Biochemist: What is the target, and where does the binder sit?

Structural biologist: It is a bacterial RidA family protein. The site is a mostly helical surface that mixes hydrophobic and charged side chains. The structures and binding outcomes here are all predictions, with no affinity measurements behind them.

Biochemist: The target's sequence is MKEENKTSSEENKRYSQLSNTIHDIGISVKVGSYSDGIEVSPNARWLYLSGMLGMTTNGEIPENITQQSVLAWQNIIKLLESAKMDIRNIVKITQYITIPENIPAYSKIRSGFLGDLKPASTLLLTPQLALAEMLVEVEIIAASLAG

The starting 90-residue minibinder, our first template, is QSVEDMSSREKYELMLAMAEEFREGTDNPDDRITVGSIIGLIRAFLDEDDEDALDVDLEILKDFIREDKEKPGNSPELDRLLSRLLGILD

Predicted starting complex, target first:
């Protein structure tokens, strides 16, 4: 709980963690939930995720932002695990939302999944995603040690 | 303390502790995905100050756990966890 790098996760770490460098110019600390920049070590293996949708593997898209946000983050976890990574390996998040009023509900879900982690982050509003019922799409870049 | 006497916040806290303990005790990748999602959702909802919103969020959490429990191929250990979590919610 208290120290950095997530409490008991250190004892139960399944996957390699990088000693990334946080670069701070004072902007993100005013807002809270992200870092200004993250520098990854030169010996990293990288994972680039396609934008994750709030969609089941059967192609179903729920109506509301909370359900879509949970599905998007579940799909992120699933893809990270397939590469022998977890949320601590996330370096950068790019988030697309279609309705400004949905930002707080989405952000609440993201914060639950990320906990105290502060990856680099961009959130944009866009008029529409590829399907009209899509309310959120989340793009992730992750990195870990080779191995 | 009886589950029926617990506030919604107390239920979230119990479920979080159970899920975190489960995640520490398993190396099954599919189980880790499922329980990791449940942990994230509980944390998101637990950060809510409004008790009425906590009650609404419990119904959403229950629906997600039911969907997870209906998936084929769950390990017996995960199936038991999901059943216990649903028991707390009902």
């Amino acid at each position: 709980m208290k120290e950095e790098n997530k409490t008991s996760s250190e004892e139960n770490k399944r996957y390699s963690q990088l000693s990334n460098t946080i670069h701070d110019i004072g902007i993100s600390v005013k807002v809270g939930s992200y870092s200004d920049g993250i520098e990854v070590s030169p010996n990293a293996r990288w994972l680039y995720l396609s934008g994750m949708l709030g969609m089941t593997t059967n192609g179903e898209i729920p109506e509301n932002i909370t359900q879509q946000s949970v599905l998007a983050w579940q799909n992120i976890i699933k893809l990270l695990e397939s590469a022998k990574m977890d949320i601590r390996n996330i370096v950068k998040i790019t988030q697309y939302i279609t309705i400004p009023e949905n930002i707080p509900a989405y952000s609440k879900i993201r914060s639950g999944f990320l906990g105290d982690l502060k990856p680099a982050s961009t959130l944009l509003l866009t008029p529409q995603l590829a399907l009209a019922e899509m309310l959120v799409e989340v793009e992730i870049i992750a990195a870990s040690l080779a191995g | 303390q009886s589950v029926e006497d617990m506030s919604s916040r107390e239920k979230y806290e119990l479920m979080l502790a159970m899920a975190e303990e489960f995640r520490e005790g398993t190396d099954n990748p599919d189980d880790r995905i499922t329980v990791g999602s449940i942990i994230g959702l509980i944390r998101a909802f637990l950060d809510e100050d409004d008790e009425d919103a906590l009650d609404v969020d419990l119904e959403i959490l229950k629906d997600f756990i039911r969907e997870d429990k209906e998936k084929p191929g769950n390990s017996p250990e995960l199936d038991r966890l999901l059943s216990r979590l649903l028991g707390i919610l009902d």

What does P29L/R32Y do to this binder?

Structural biologist: Binder P29 grazes target R14 and E81, while R32 lies against R14 and forms a salt bridge with E81. The variant is predicted to bind more weakly and has no reliable placement. Losing the bridge may matter, but the two mutations cannot be separated.

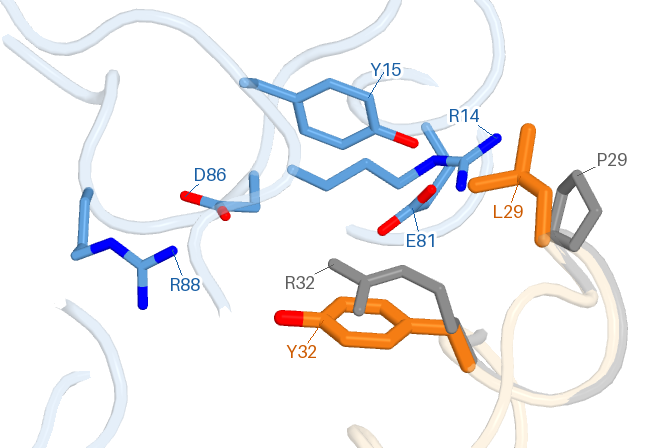
P29L/R32Y overlaid on the template's pose near R14, E81 and D86, with old side chains gray, new ones orange and target residues blue. Only one of the repeated predictions is pictured each time, with dashes for its possible hydrogen bonds; the text follows the consensus of the predictions, so the two can differ.

Biochemist: And D27N/I33Y?

Structural biologist: D27 makes a backbone hydrogen bond with target R14, and I33 rests against target I77, K78 and E81. The pair is predicted to weaken binding. No clear pose emerges; tyrosine may be too bulky there, though D27N could contribute.

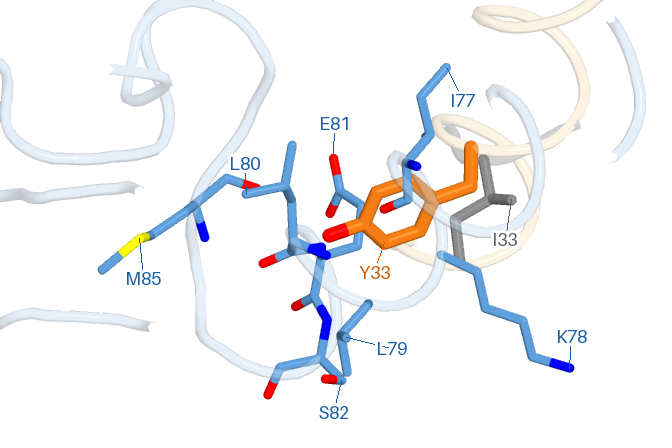
I33Y overlaid on the template's pose near target I77, K78 and E81.

Biochemist: What about F64Y, in helix 3?

Structural biologist: The phenylalanine meets target Q67 and V70. With tyrosine, the binder is predicted to bind more tightly, so this becomes the template. The ring keeps V70, and binder R43 gains target G115. A hydroxyl may suit this partly polar edge, although it shows no hydrogen bond here.

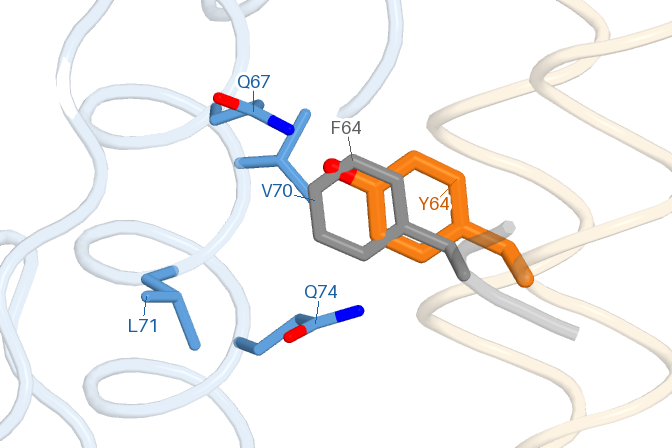
F64Y with target Q67, V70 and Q74.

Biochemist: What happens with G40S?

Structural biologist: G40, in helix 2, brushes target G112 and F113. Serine is predicted to weaken binding greatly. The binder has no dependable pose, which suggests that the helix approaches too closely for even a small side chain.

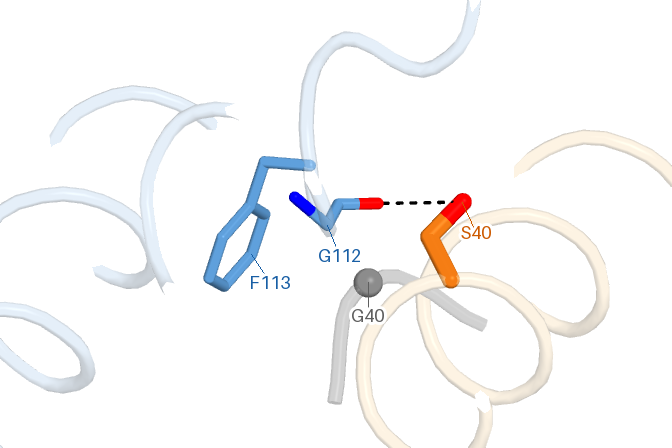
G40S with target G112 and F113.

Biochemist: And A44L, one turn along?

Structural biologist: A44 nestles against target K108 and I109. This variant is predicted to bind much more weakly. Its position is unresolved, and leucine probably overfills a space that fits a methyl group.

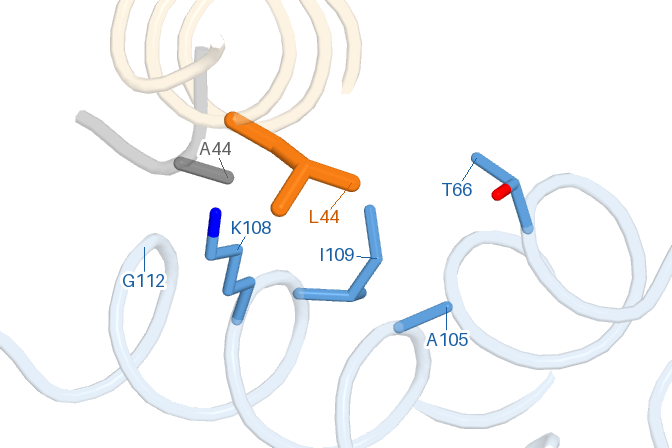
A44L with target K108, I109 and G112.

Biochemist: How about A44K?

Structural biologist: It replaces the same methyl beside target K108 and I109, and is also predicted to weaken binding sharply. Again there is no convincing placement. Repulsion from K108 is possible, but size would explain both substitutions.

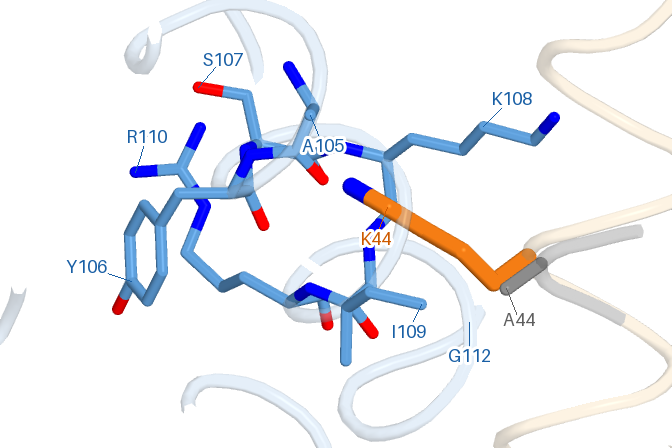
A44K overlaid on the template's pose near target K108 and I109.

Biochemist: What does R32A do?

Structural biologist: In this template, R32 bridges to target E81 and D86 and touches R14 and Y15, despite the like charges of R14 and R88 nearby. Alanine is predicted to bind more weakly. The binder adopts another pose, with A32 making no lasting contact, so the salt bridges plausibly help orient it.

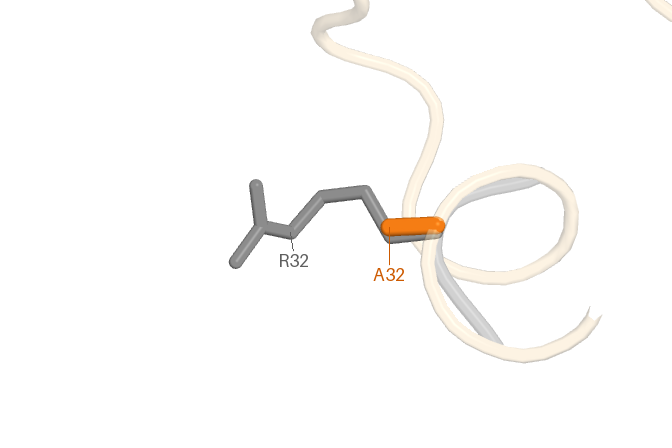
R32A, with the old binder overlaid on the new pose and no target residue close enough to draw.

Biochemist: And R23M, in helix 1?

Structural biologist: R23 has no persistent target contact in this template. Methionine is predicted to strengthen binding and is carried forward. It has no persistent contact either, so the contacts do not explain the gain.

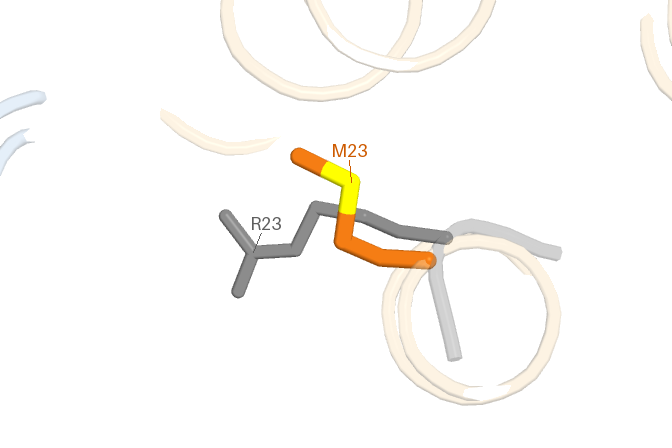
R23M, with no target residue close enough to draw.

Biochemist: How does P29H/G40W/R43Q/D57Y fare?

Structural biologist: P29 skims target E81, G40 skims G112 and F113, R43 leans on G112, and D57 pairs with K108. The combination is predicted to bind far more weakly and yields no trustworthy pose. Given the serine result, tryptophan at 40 is a suspect, though a salt bridge is removed too.

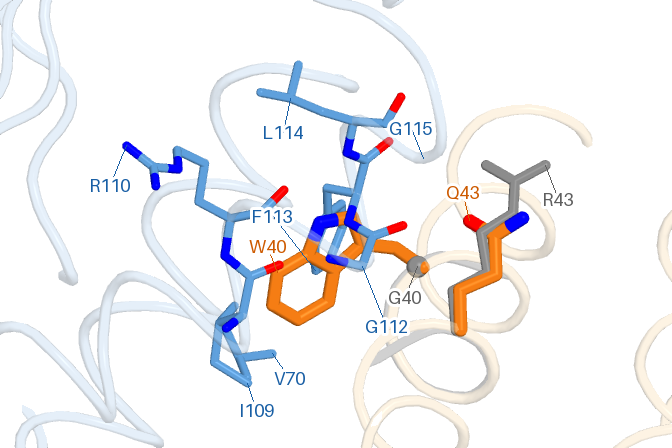
G40W and R43Q overlaid on the template's pose near target G112, F113 and G115.

Biochemist: And P29K/R32F/I33V/R43D?

Structural biologist: P29 lies at the edge of target E81, R32 bridges to E81 and D86, I33 covers I77, K78 and E81, and R43 meets G112. Together these mutations are predicted to weaken binding severely. Placement is uncertain. Losing the R32 bridges could contribute, but no mutation is isolated.

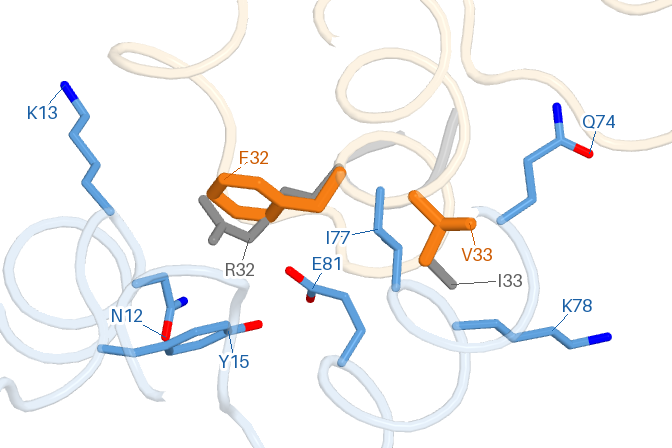
R32F and I33V overlaid on the template's pose near target Y15, I77, K78 and E81.

Biochemist: What about D27T/G40R/A44E/F45I?

Structural biologist: D27 lightly contacts target N12, as G40 does G112 and F113, and F45 does K108; A44 sits against K108 and I109. The variant is predicted to bind much more weakly, with no settled pose. Crowding at 40 and 44 seems likely, even though glutamate could in principle pair with K108.

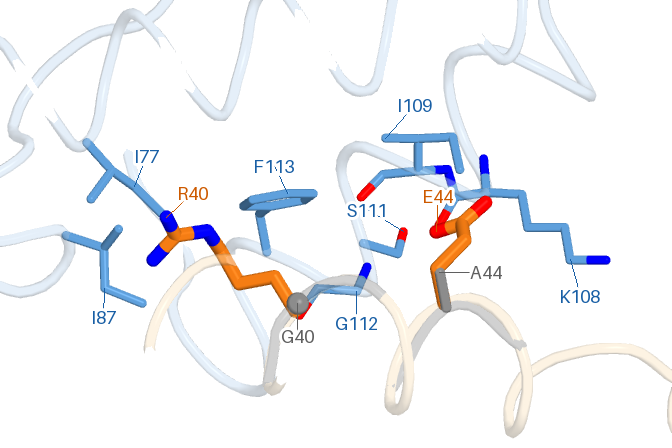
G40R and A44E overlaid on the template's pose near target K108, I109, G112 and F113.

Biochemist: What does E48D/I60M change?

Structural biologist: E48, in a loop, forms a salt bridge with target K108, while I60 makes no consistent contact. The pair is predicted to bind more tightly and becomes the template. D48 keeps the bridge, and M60 reaches target T66. Binder P29, L41 and F45 gain packing against E81, F113 and I109 respectively, while S37 loses it with Q74 and A44 with K108. Methionine's reach may help, but either mutation could be responsible.

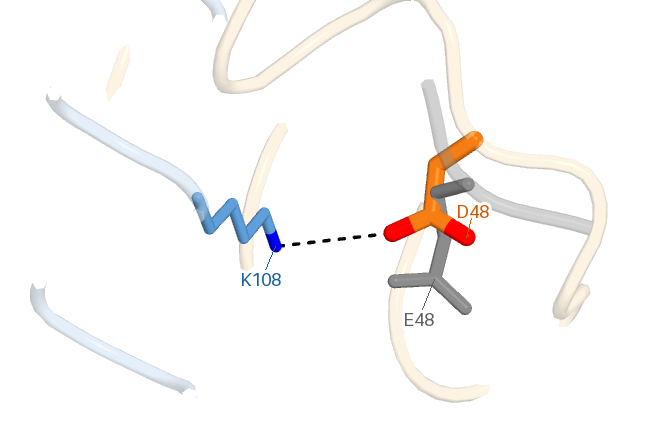
E48D with target K108.

Biochemist: And S37T?

Structural biologist: S37 now hydrogen bonds to target Q74. Threonine is predicted to weaken binding. It keeps that bond and touches target F113, and A44 regains K108, but the packing just gained by P29, L41 and F45 disappears. The extra methyl may shift the helix in this setting.

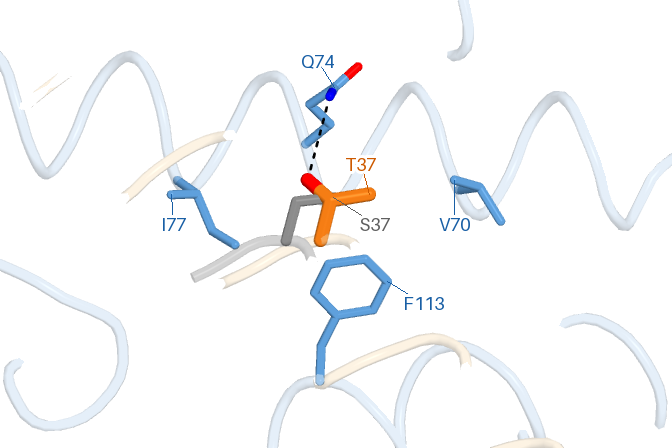
S37T with target Q74, I77 and F113.

Biochemist: How about R32I/I33F/L41R/D48E?

Structural biologist: R32 pairs with target E81 and D86, I33 contacts I77, K78 and E81, L41 covers V70 and F113, and D48 pairs with K108. This set is predicted to bind far more weakly. No pose is credible. Removing R32's bridges, enlarging residue 33 and putting a charge on a hydrophobic patch could each cost something.

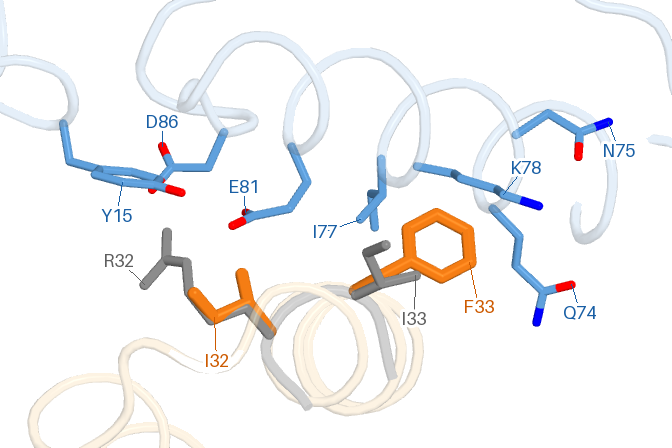
R32I and I33F overlaid on the template's pose near target I77, K78, E81 and D86.

Biochemist: And I33V/S37T/L41M/D47M?

Structural biologist: I33 lies on target I77, K78 and E81, S37 bonds to Q74, L41 meets V70 and F113, and D47 has no stable partner. The variant is predicted to bind more tightly, making it the template.

V33 keeps the same neighbors, T37 rests against Q74 and F113, M41 retains V70, and M47 reaches K108 and S111. Binder Y64 now hydrogen bonds to target Q74, M60 adds Q67 and A44 regains K108, while P29, R43 and F45 lose E81, G115 and I109 respectively. Since S37T alone is unfavorable, its new neighbors may accommodate it, or their gains may outweigh its cost.

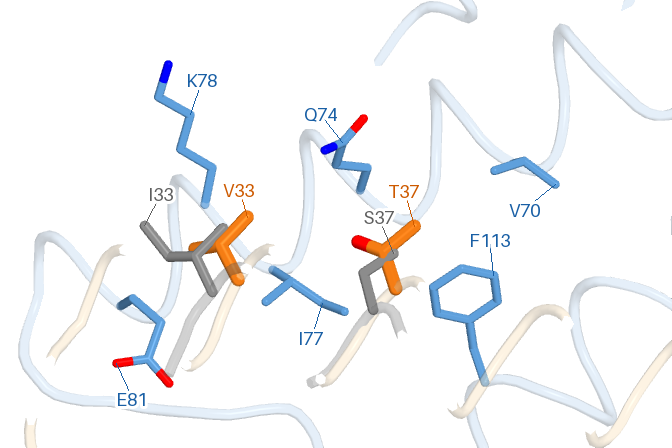
I33V and S37T with target Q74, I77, K78, E81 and F113.

Biochemist: What does R32N/T37I/R43T/M60Y do?

Structural biologist: R32 bridges to target E81 and D86, T37 touches Q74 and F113, R43 meets G112, and M60 spans T66 and Q67. The combination is predicted to weaken binding greatly and leaves the pose undefined. Lost salt bridges and added bulk are both plausible causes.

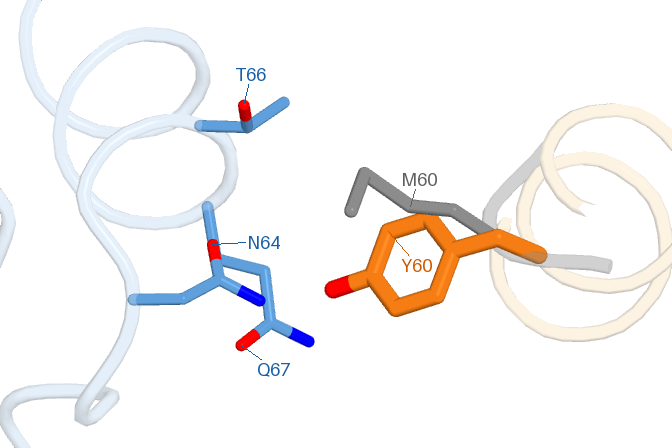
M60Y overlaid on the template's pose near target N64, T66 and Q67.

Biochemist: Which design comes out best?

Structural biologist: The one carrying R23M/I33V/S37T/L41M/D47M/E48D/I60M/F64Y. It is predicted to bind far more tightly than the start, and its interface is modelled with confidence.

Its sequence is QSVEDMSSREKYELMLAMAEEFMEGTDNPDDRVTVGTIIGMIRAFLMDDDEDALDVDLEMLKDYIREDKEKPGNSPELDRLLSRLLGILD

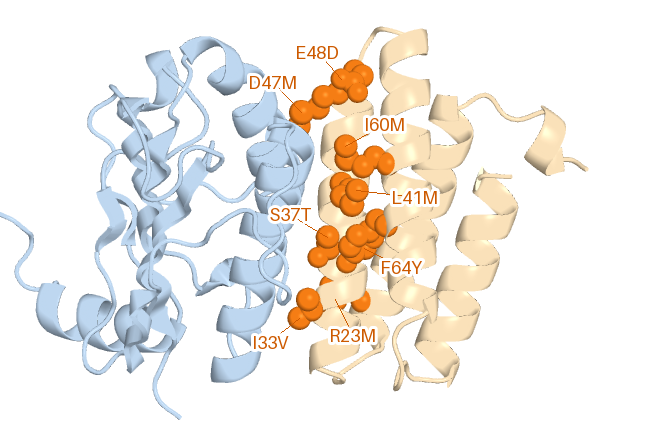
The final complex, with the target pale blue, the binder pale orange and side chains that differ from the start as orange spheres.

Biochemist: So what does this target want from a binder?

Structural biologist: The predictions favor a close-fitting helix 2 with charged anchors at either end: binder R32 for target E81 and D86, and acidic residues at 48 and 57 for target K108. Between them, they favor glycine at 40, alanine at 44 and modest side chains at 33 and 37, with R43 lying over target G112.

From helix 3, tyrosine at 64 suits target Q74 and its surroundings. Methionines at 41, 47 and 60 cover target V70, K108 with S111, and T66 with Q67, although their support comes only from combined mutations. The predictions argue against enlarging 40 or 44 and against removing R32, and, less directly, against aromatics at 33 or a charge at 41.